Side-chain replacements in a minibinder against a DUF7673 family protein

The target, a DUF7673 family protein from Pseudomonadaceae: MTNNLNGLPKSLVEMLIYREIRPFIVLAGERALNRLVHVAQQDFGQSRIVGRFLLGLYDGDSYAFDLTELRSLDLALFQDCMSVLSLDYQPEVEVHQRLEDGQKIWAQLVKRWAPVVTH

The starting binder, 93 residues long: SLEELFKKAEEVIEKILEKGASRELQLILWGAQPLINLLKEDAGNEKEREKAKELAERLFRILEEKAPEDEKKTPEFKELMKYLKEIYEEIFN

The site is a helical surface of the target. Its hydrophobic stretch runs from Val13 and Ile17 through Tyr18, Ile21, Phe24 and Ile25 to Leu27 and Ala28, with Lys10 and Glu14 at one end, Glu20 along the side and Arg31 at the other end. The binder lays its second and third helices against this surface. Nothing here has been measured, so every structure and every effect on binding is a computed prediction.

Trial 1 changes Leu59 to Met in the starting binder, and the predicted verdict is improved binding. Both side chains reach from helix 3 to target Phe24, and the only other difference is that binder Leu55 lets go of target Leu27. The contacts alone don't explain the gain, though the longer, unbranched methionine may fit more easily against the aromatic ring. Met59 is carried forward in the running best.

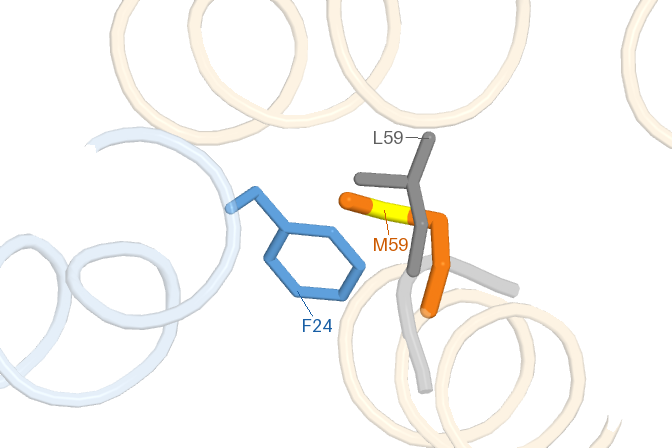
Binder Leu59 to Met beside target Phe24, with the old side chain in gray, the new one in orange and the target in blue. Dashes in these pictures mark polar contacts in a single prediction; a bond that most other predictions lack is treated as absent in the text.

In trial 2, the binder bearing Leu27 to Phe is predicted to underperform the running best. Leucine at this helix 2 position rests against target Glu14 and Ile17, whereas phenylalanine keeps only Glu14. The rigid ring apparently cannot settle against Ile17, so extra hydrophobic bulk ends up costing a hydrophobic contact. The leucine stays.

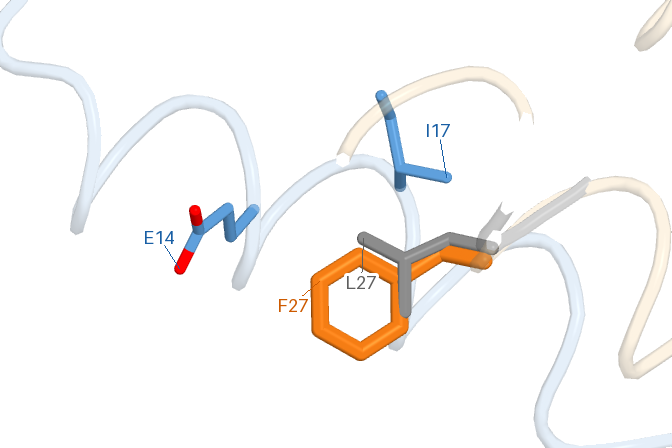
Binder Leu27 to Phe, with target Glu14 and Ile17.

Trial 3 is Arg61 to Lys, which, judged against the running best, confers no real change in computed binding. This position is on binder helix 3, and neither side chain makes lasting contact with the target. Exchanging one positive residue for another away from the interface gives the target little to respond to. Arg61 stays.

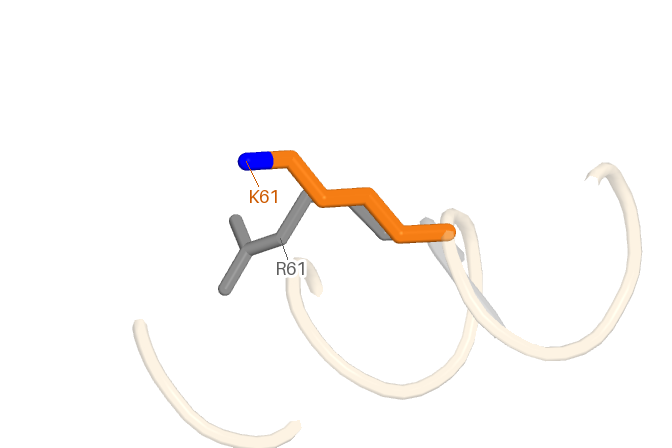
Binder Arg61 to Lys, with no target residue near enough to draw.

Trial 4 pairs Gly31 to Val with Met59 to Ile: a far worse binder in the prediction. Binder Gly31, on helix 2, only grazes target Ile21 and Phe24, while valine presses on both and on Ile25. Binder Ile59 still meets target Phe24, but Ile62 no longer does. Glycine may be what lets the helix lie close, in which case the added contacts amount to crowding. The branched isoleucine could also be responsible, and neither replacement is kept.

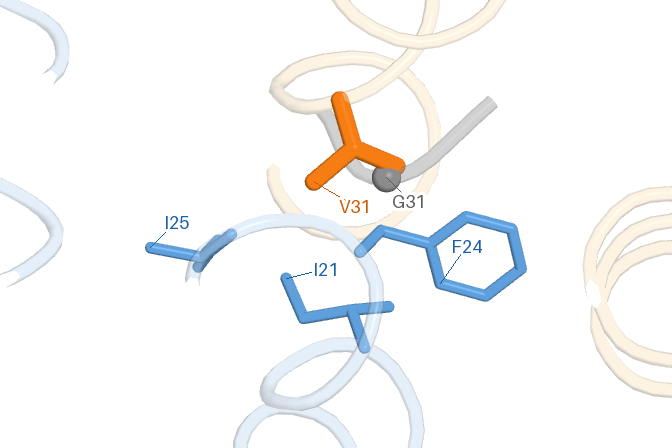
Binder Gly31 to Val, with target Ile21, Phe24 and Ile25.

Trial 5 sets Trp30 to Gln plus Leu55 to Gln against the running best: equivalent, as modelled. Binder Trp30 covers target Tyr18, Ile21 and Ile25, and glutamine merely brushes the isoleucines. On helix 3, Gln55 holds on to target Phe24 and adds target Leu27, which binder Lys51 now touches too. Either the tryptophan matters less than its size suggests, or the gains along helix 3 offset its loss. The pair is not carried forward.

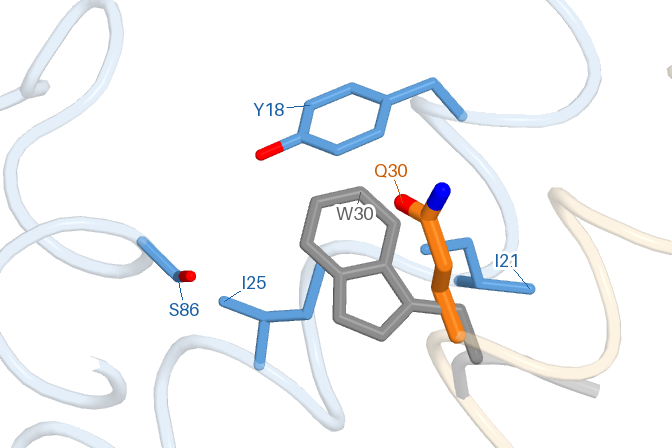
Binder Trp30 to Gln, with target Tyr18, Ile21, Ile25 and Ser86.

Trial 6 is Gly31 to Arg alone, and per the model it probably impairs recognition of the target severely. Where glycine sits lightly against target Ile21 and Phe24, the arginine variant cannot be placed reliably on the target, so there are no new contacts to read. A long, charged side chain presumably finds neither room nor a polar partner on this hydrophobic patch. Gly31 stays.

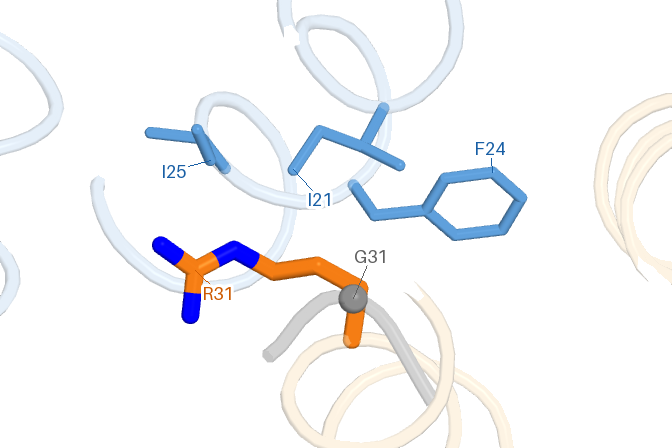
Binder Gly31 to Arg, with target Ile21, Phe24 and Ile25.

Trial 7 combines Leu27 to Phe and Ile62 to Arg in the binder, and the computed verdict is greatly worsened binding. In the running best, binder Leu27 meets target Glu14 and Ile17, and Ile62 lies across target Glu20, Ile21 and Phe24. The variant has no trustworthy bound arrangement. Phe27 alone does less harm, which suggests that Arg62 adds to the damage, perhaps by forcing a charge against hydrophobic residues. Both are dropped.

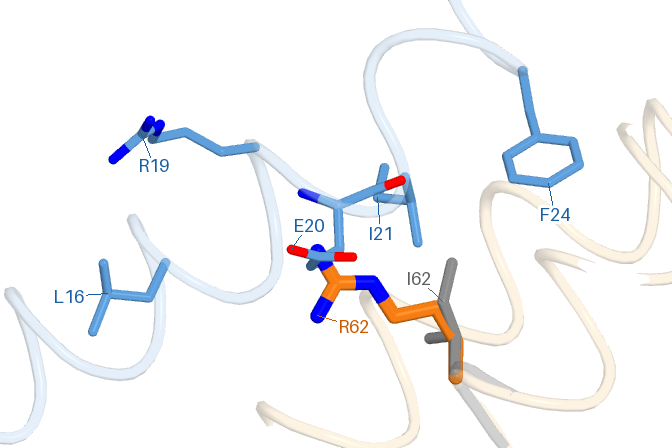
Binder Ile62 to Arg, with the variant overlaid on the earlier design's pose, beside target Leu16, Arg19, Glu20, Ile21 and Phe24.

In trial 8, the binder bearing Arg23 to Asn is expected to perform like the running best. Arg23, on helix 2, forms a salt bridge with target Glu14. Asparagine makes a hydrogen bond to it instead and also touches target Lys10. Elsewhere, binder Ile28 gains target Ile17 and binder Ile62 loses target Phe24. A neutral polar contact seems sufficient at this edge of the site, but with no gain, Arg23 remains.

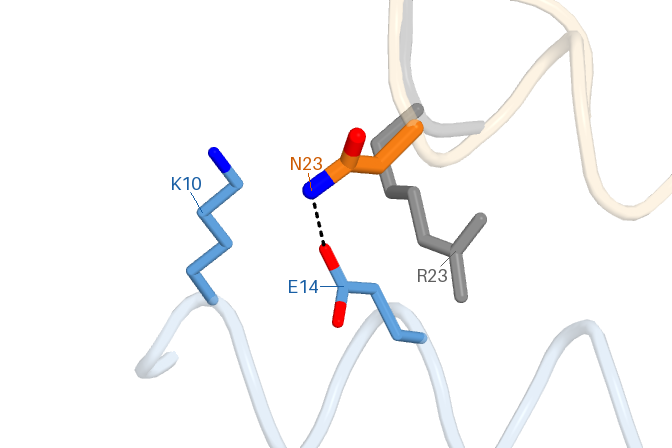
Binder Arg23 to Asn, with target Lys10 and Glu14.

Trial 9 makes Leu55 to Val and Met59 to Ala together: a much worse binder by prediction. Both shortened helix 3 side chains still reach target Phe24, but binder Pro34 and Leu35 lose that ring, and Ile62 loses target Ile21. Removing this much volume probably loosens the whole pocket around Phe24, although the share due to each replacement is unknown. Neither is kept.

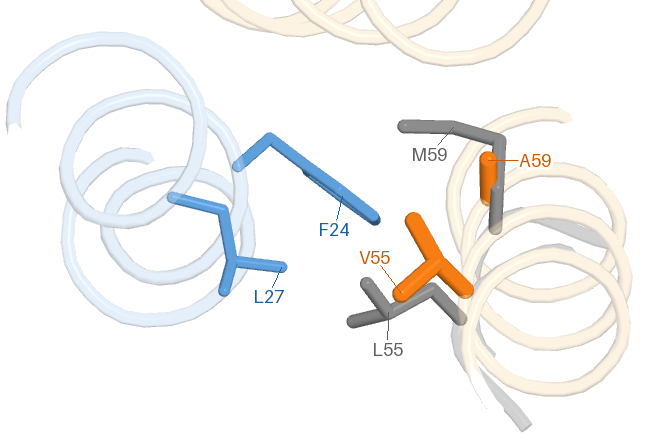
Binder Leu55 to Val and Met59 to Ala, with target Phe24 and Leu27.

Trial 10 compares a binder carrying Arg23 to Asn and Leu27 to Asn with the running best: far weaker predicted binding. Asn23 again hydrogen bonds to target Glu14, but Asn27 only skims target Glu14, Ile17 and Ile21, giving up the leucine's packing. Binder Glu24 also loses target Val13, and Lys66 loses target Glu20. Since Asn23 alone is neutral, the likely cause is Asn27, a short polar residue facing an isoleucine. The running best stands.

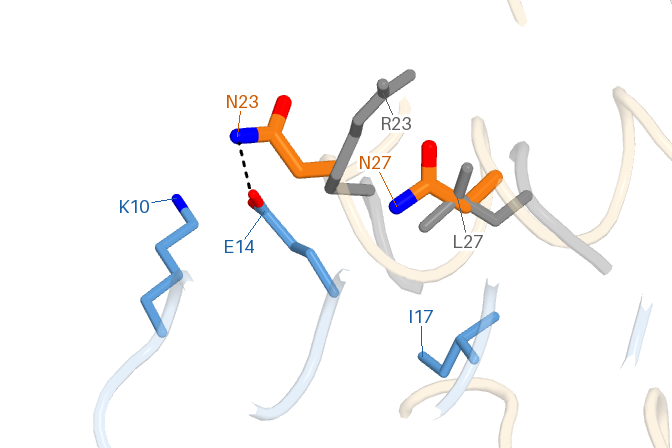
Binder Leu27 to Asn and Arg23 to Asn, with target Lys10, Glu14 and Ile17.

Trial 11 joins Trp30 to Phe with Asp42 to Tyr, and per the model the pair probably impairs recognition. Phe30 keeps the tryptophan's partners, target Tyr18, Ile21 and Ile25. Farther along helix 2, Asp42 has a salt bridge to target Arg31, which tyrosine trades for glancing contact with target Leu27 and Arg31. Binder Pro34 also comes off target Phe24. The lost charge pair or the tyrosine's bulk may matter, but the smaller ring at position 30 cannot be excluded. Both are set aside.

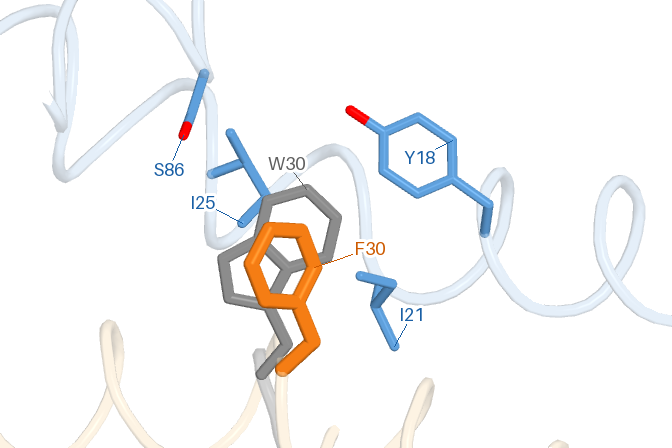
Binder Trp30 to Phe, with target Tyr18, Ile21, Ile25 and Ser86.

Trial 12 is Arg23 to Lys, which the model says probably leaves recognition intact. Lysine still lies against target Glu14, though without the arginine's salt bridge. Taken with the asparagine result, this suggests that the bridge contributes little, as is common for charge pairs exposed to water. Arg23 is retained.

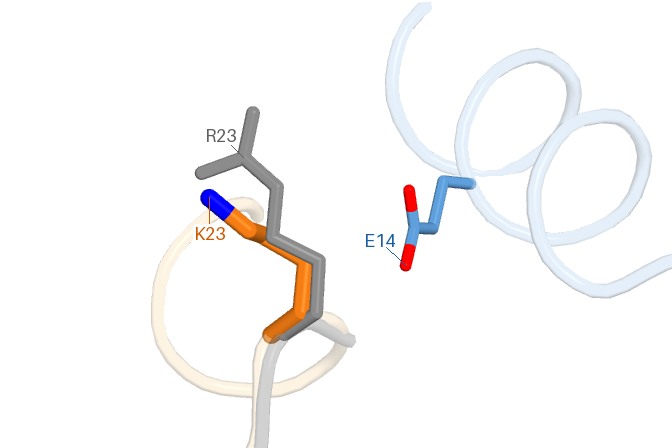
Binder Arg23 to Lys, with target Glu14.

Trial 13 puts Glu24 to Leu and Asp42 to Asn in the binder, and predicted binding holds steady. Binder Glu24, on helix 2, touches target Val13 and Ile17, while leucine touches Val13 and Glu14. Asn42 gives up the bridge to target Arg31 and finds no stable partner. Binder Lys66 gains target Ile17, and Ile62 loses target Phe24. Unless these changes compensate, the Asp42 bridge is dispensable, so its loss alone is an unlikely explanation for trial 11. Neither replacement is adopted.

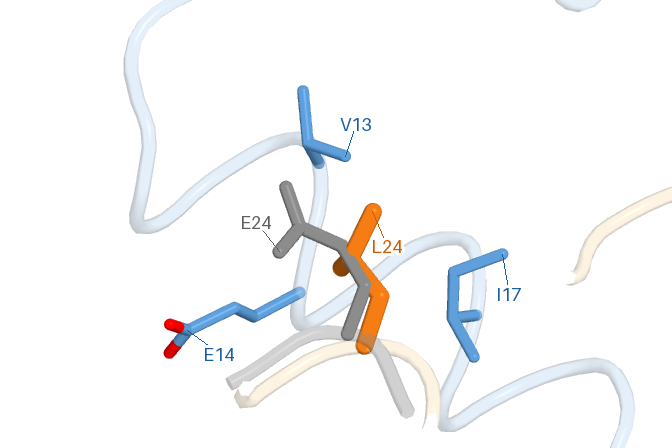
Binder Glu24 to Leu, with target Val13, Glu14 and Ile17.

Trial 14 pairs Leu38 to Arg with Ala52 to Leu: a better binder, as computed. Binder Leu38, on helix 2, touches target Leu27. Arginine keeps that contact and extends along target Arg31, despite bringing like charges close together. Position 52, on helix 3, has no persistent target contact before or after. Binder Leu55 regains target Leu27, while Ile62 loses target Phe24. The arginine's long hydrocarbon stem may supply useful packing, or Leu52 may adjust how the binder's helices sit together, and the trial cannot separate the two. Both enter the running best alongside Met59.

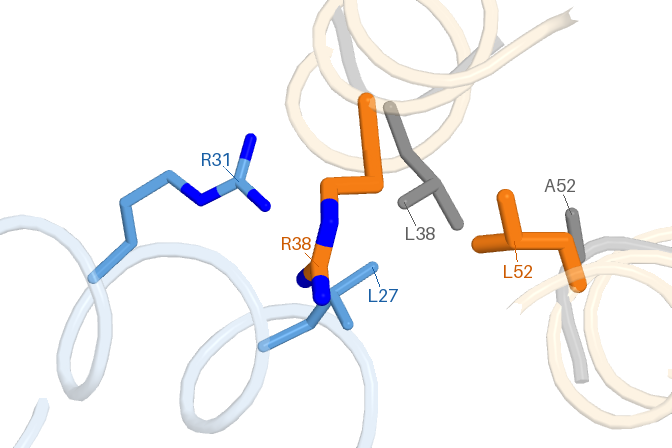
Binder Leu38 to Arg and Ala52 to Leu, with target Leu27 and Arg31.

Trial 15 is Arg38 to Asp with Pro68 to Gln, which, judged against the new running best, confers about the same modelled binding. Asp38 keeps target Leu27 and Arg31, adds Ala28, and turns the like-charge pairing into a salt bridge. Binder Glu41 gains a bridge to target Arg35 and Glu48 one to target Arg31, while Ile62 recovers target Phe24 and Pro34 loses target Ala28. Position 68, in a binder loop, stays clear of the target. The extra bridges bring no net benefit, so charge at position 38 does not seem decisive. Arg38 and Pro68 stay.

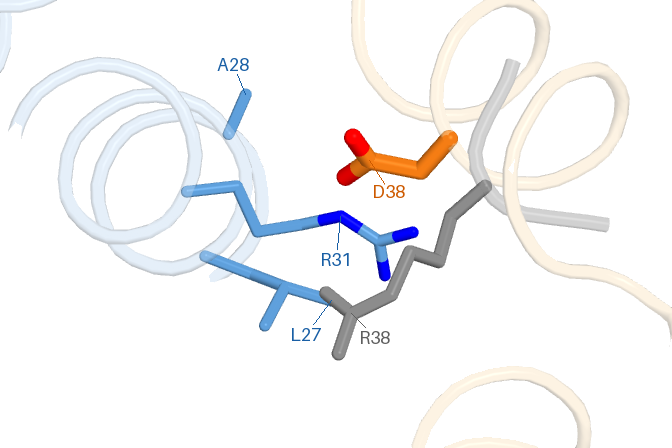
Binder Arg38 to Asp, with target Leu27, Ala28 and Arg31.

In trial 16, the binder bearing Arg23 to Lys and Leu55 to Arg underperforms the running best in the prediction. Lys23 touches target Lys10 and Glu14 with no salt bridge. Leu55 spans target Phe24 and Leu27, but arginine keeps only the latter. Lys23 is harmless alone in trial 12, which points to Arg55 and its departure from the ring. That fits trial 5, where the tolerated glutamine stays on Phe24. Both replacements are dropped.

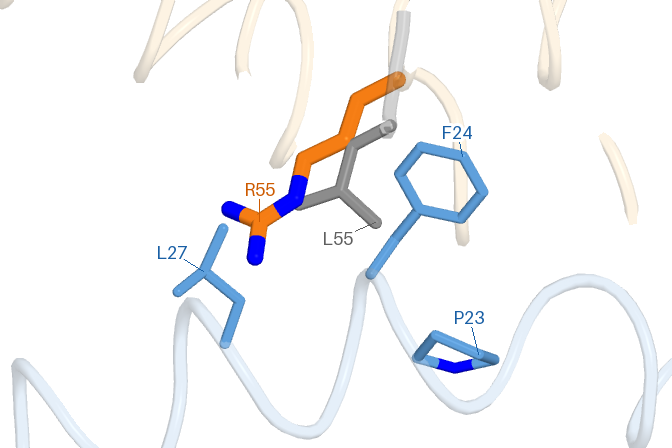
Binder Leu55 to Arg, with target Pro23, Phe24 and Leu27.

Trial 17 weighs Pro34 to Ile against the running best: equivalent predicted binding. This helix 2 proline sits on target Phe24 and Ala28, and isoleucine keeps both while adding Ile25. Binder Ile28 also picks up target Ile17, and Trp30 reaches target Ser86. The position evidently has room for a larger hydrophobic residue, but the contacts don't explain why the extra packing earns nothing. Pro34 remains.

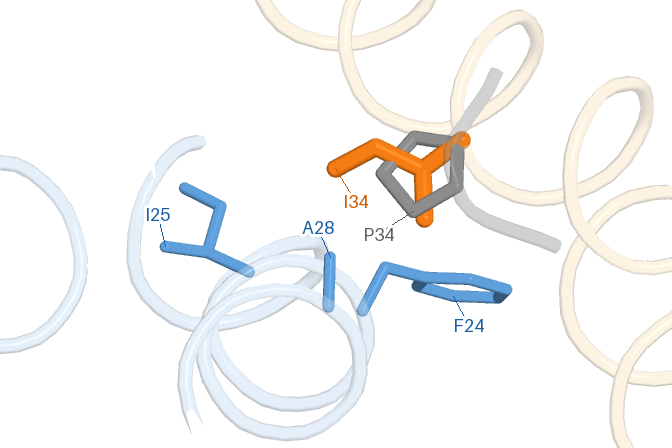
Binder Pro34 to Ile, with target Phe24, Ile25 and Ala28.

Trial 18 combines Gly31 to Met with Lys66 to Arg, and per the model this probably impairs recognition. Methionine lies firmly against target Ile21 and Phe24, which glycine hardly meets. On helix 3, Arg66 adds a salt bridge to the lysine's contact with target Glu20. Binder Trp30 gains target Ser86, but Ile62 loses target Ile21. Crowding at binder position 31 would fit the valine and arginine results, with flexible, uncharged methionine perhaps easier to accommodate, though Arg66 is never tested alone. Neither is kept.

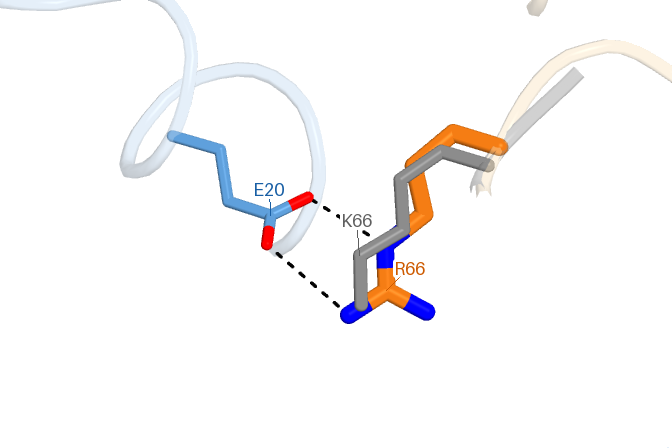
Binder Lys66 to Arg, with target Glu20.

The best design in the series is that of trial 14, carrying Leu38 to Arg, Ala52 to Leu and Leu59 to Met. It is predicted to bind far better than the start, and its interface is modelled with confidence.

Its sequence: SLEELFKKAEEVIEKILEKGASRELQLILWGAQPLINRLKEDAGNEKEREKLKELAERMFRILEEKAPEDEKKTPEFKELMKYLKEIYEEIFN

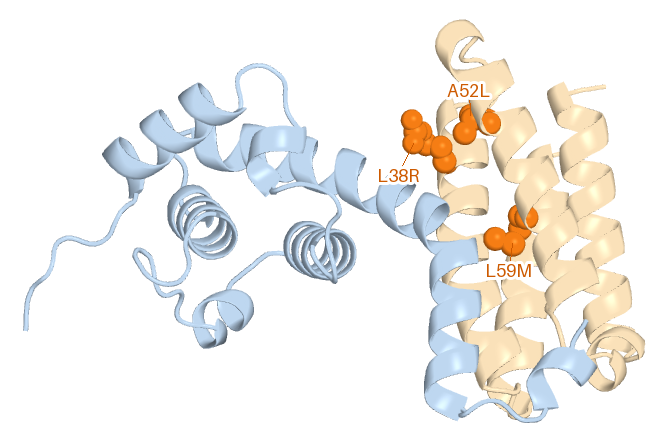
The whole final complex, with the target in pale blue, the binder in pale orange and the side chains that differ from the start as orange spheres.

For this target, the predictions favor a close-fitting pocket around target Phe24, formed here by binder Pro34, Leu35, Leu55, Arg58 and Met59. Methionine is the preferred residue at 59 among those tried, and the only replacement shown to help by itself. Position 55 seems to need a side chain that stays on the ring, such as leucine or possibly glutamine, and position 34 accepts proline or isoleucine. Beside the pocket, the predictions favor glycine at binder position 31, leucine at binder position 27 against target Ile17, and isoleucine over arginine at 62 against target Ile21.

The edges look more permissive. Binder position 23 does equally well with arginine, lysine or asparagine opposite target Glu14. With Leu52 present, designs with either arginine or aspartate at 38 do well, both lying along target Leu27 and Arg31. Additional salt bridges or contacts do not reliably improve predicted binding. The things to avoid in the binder are bulk at 31, phenylalanine or a short polar residue at 27, arginine at 55 or 62, and shrinking 55 and 59 together.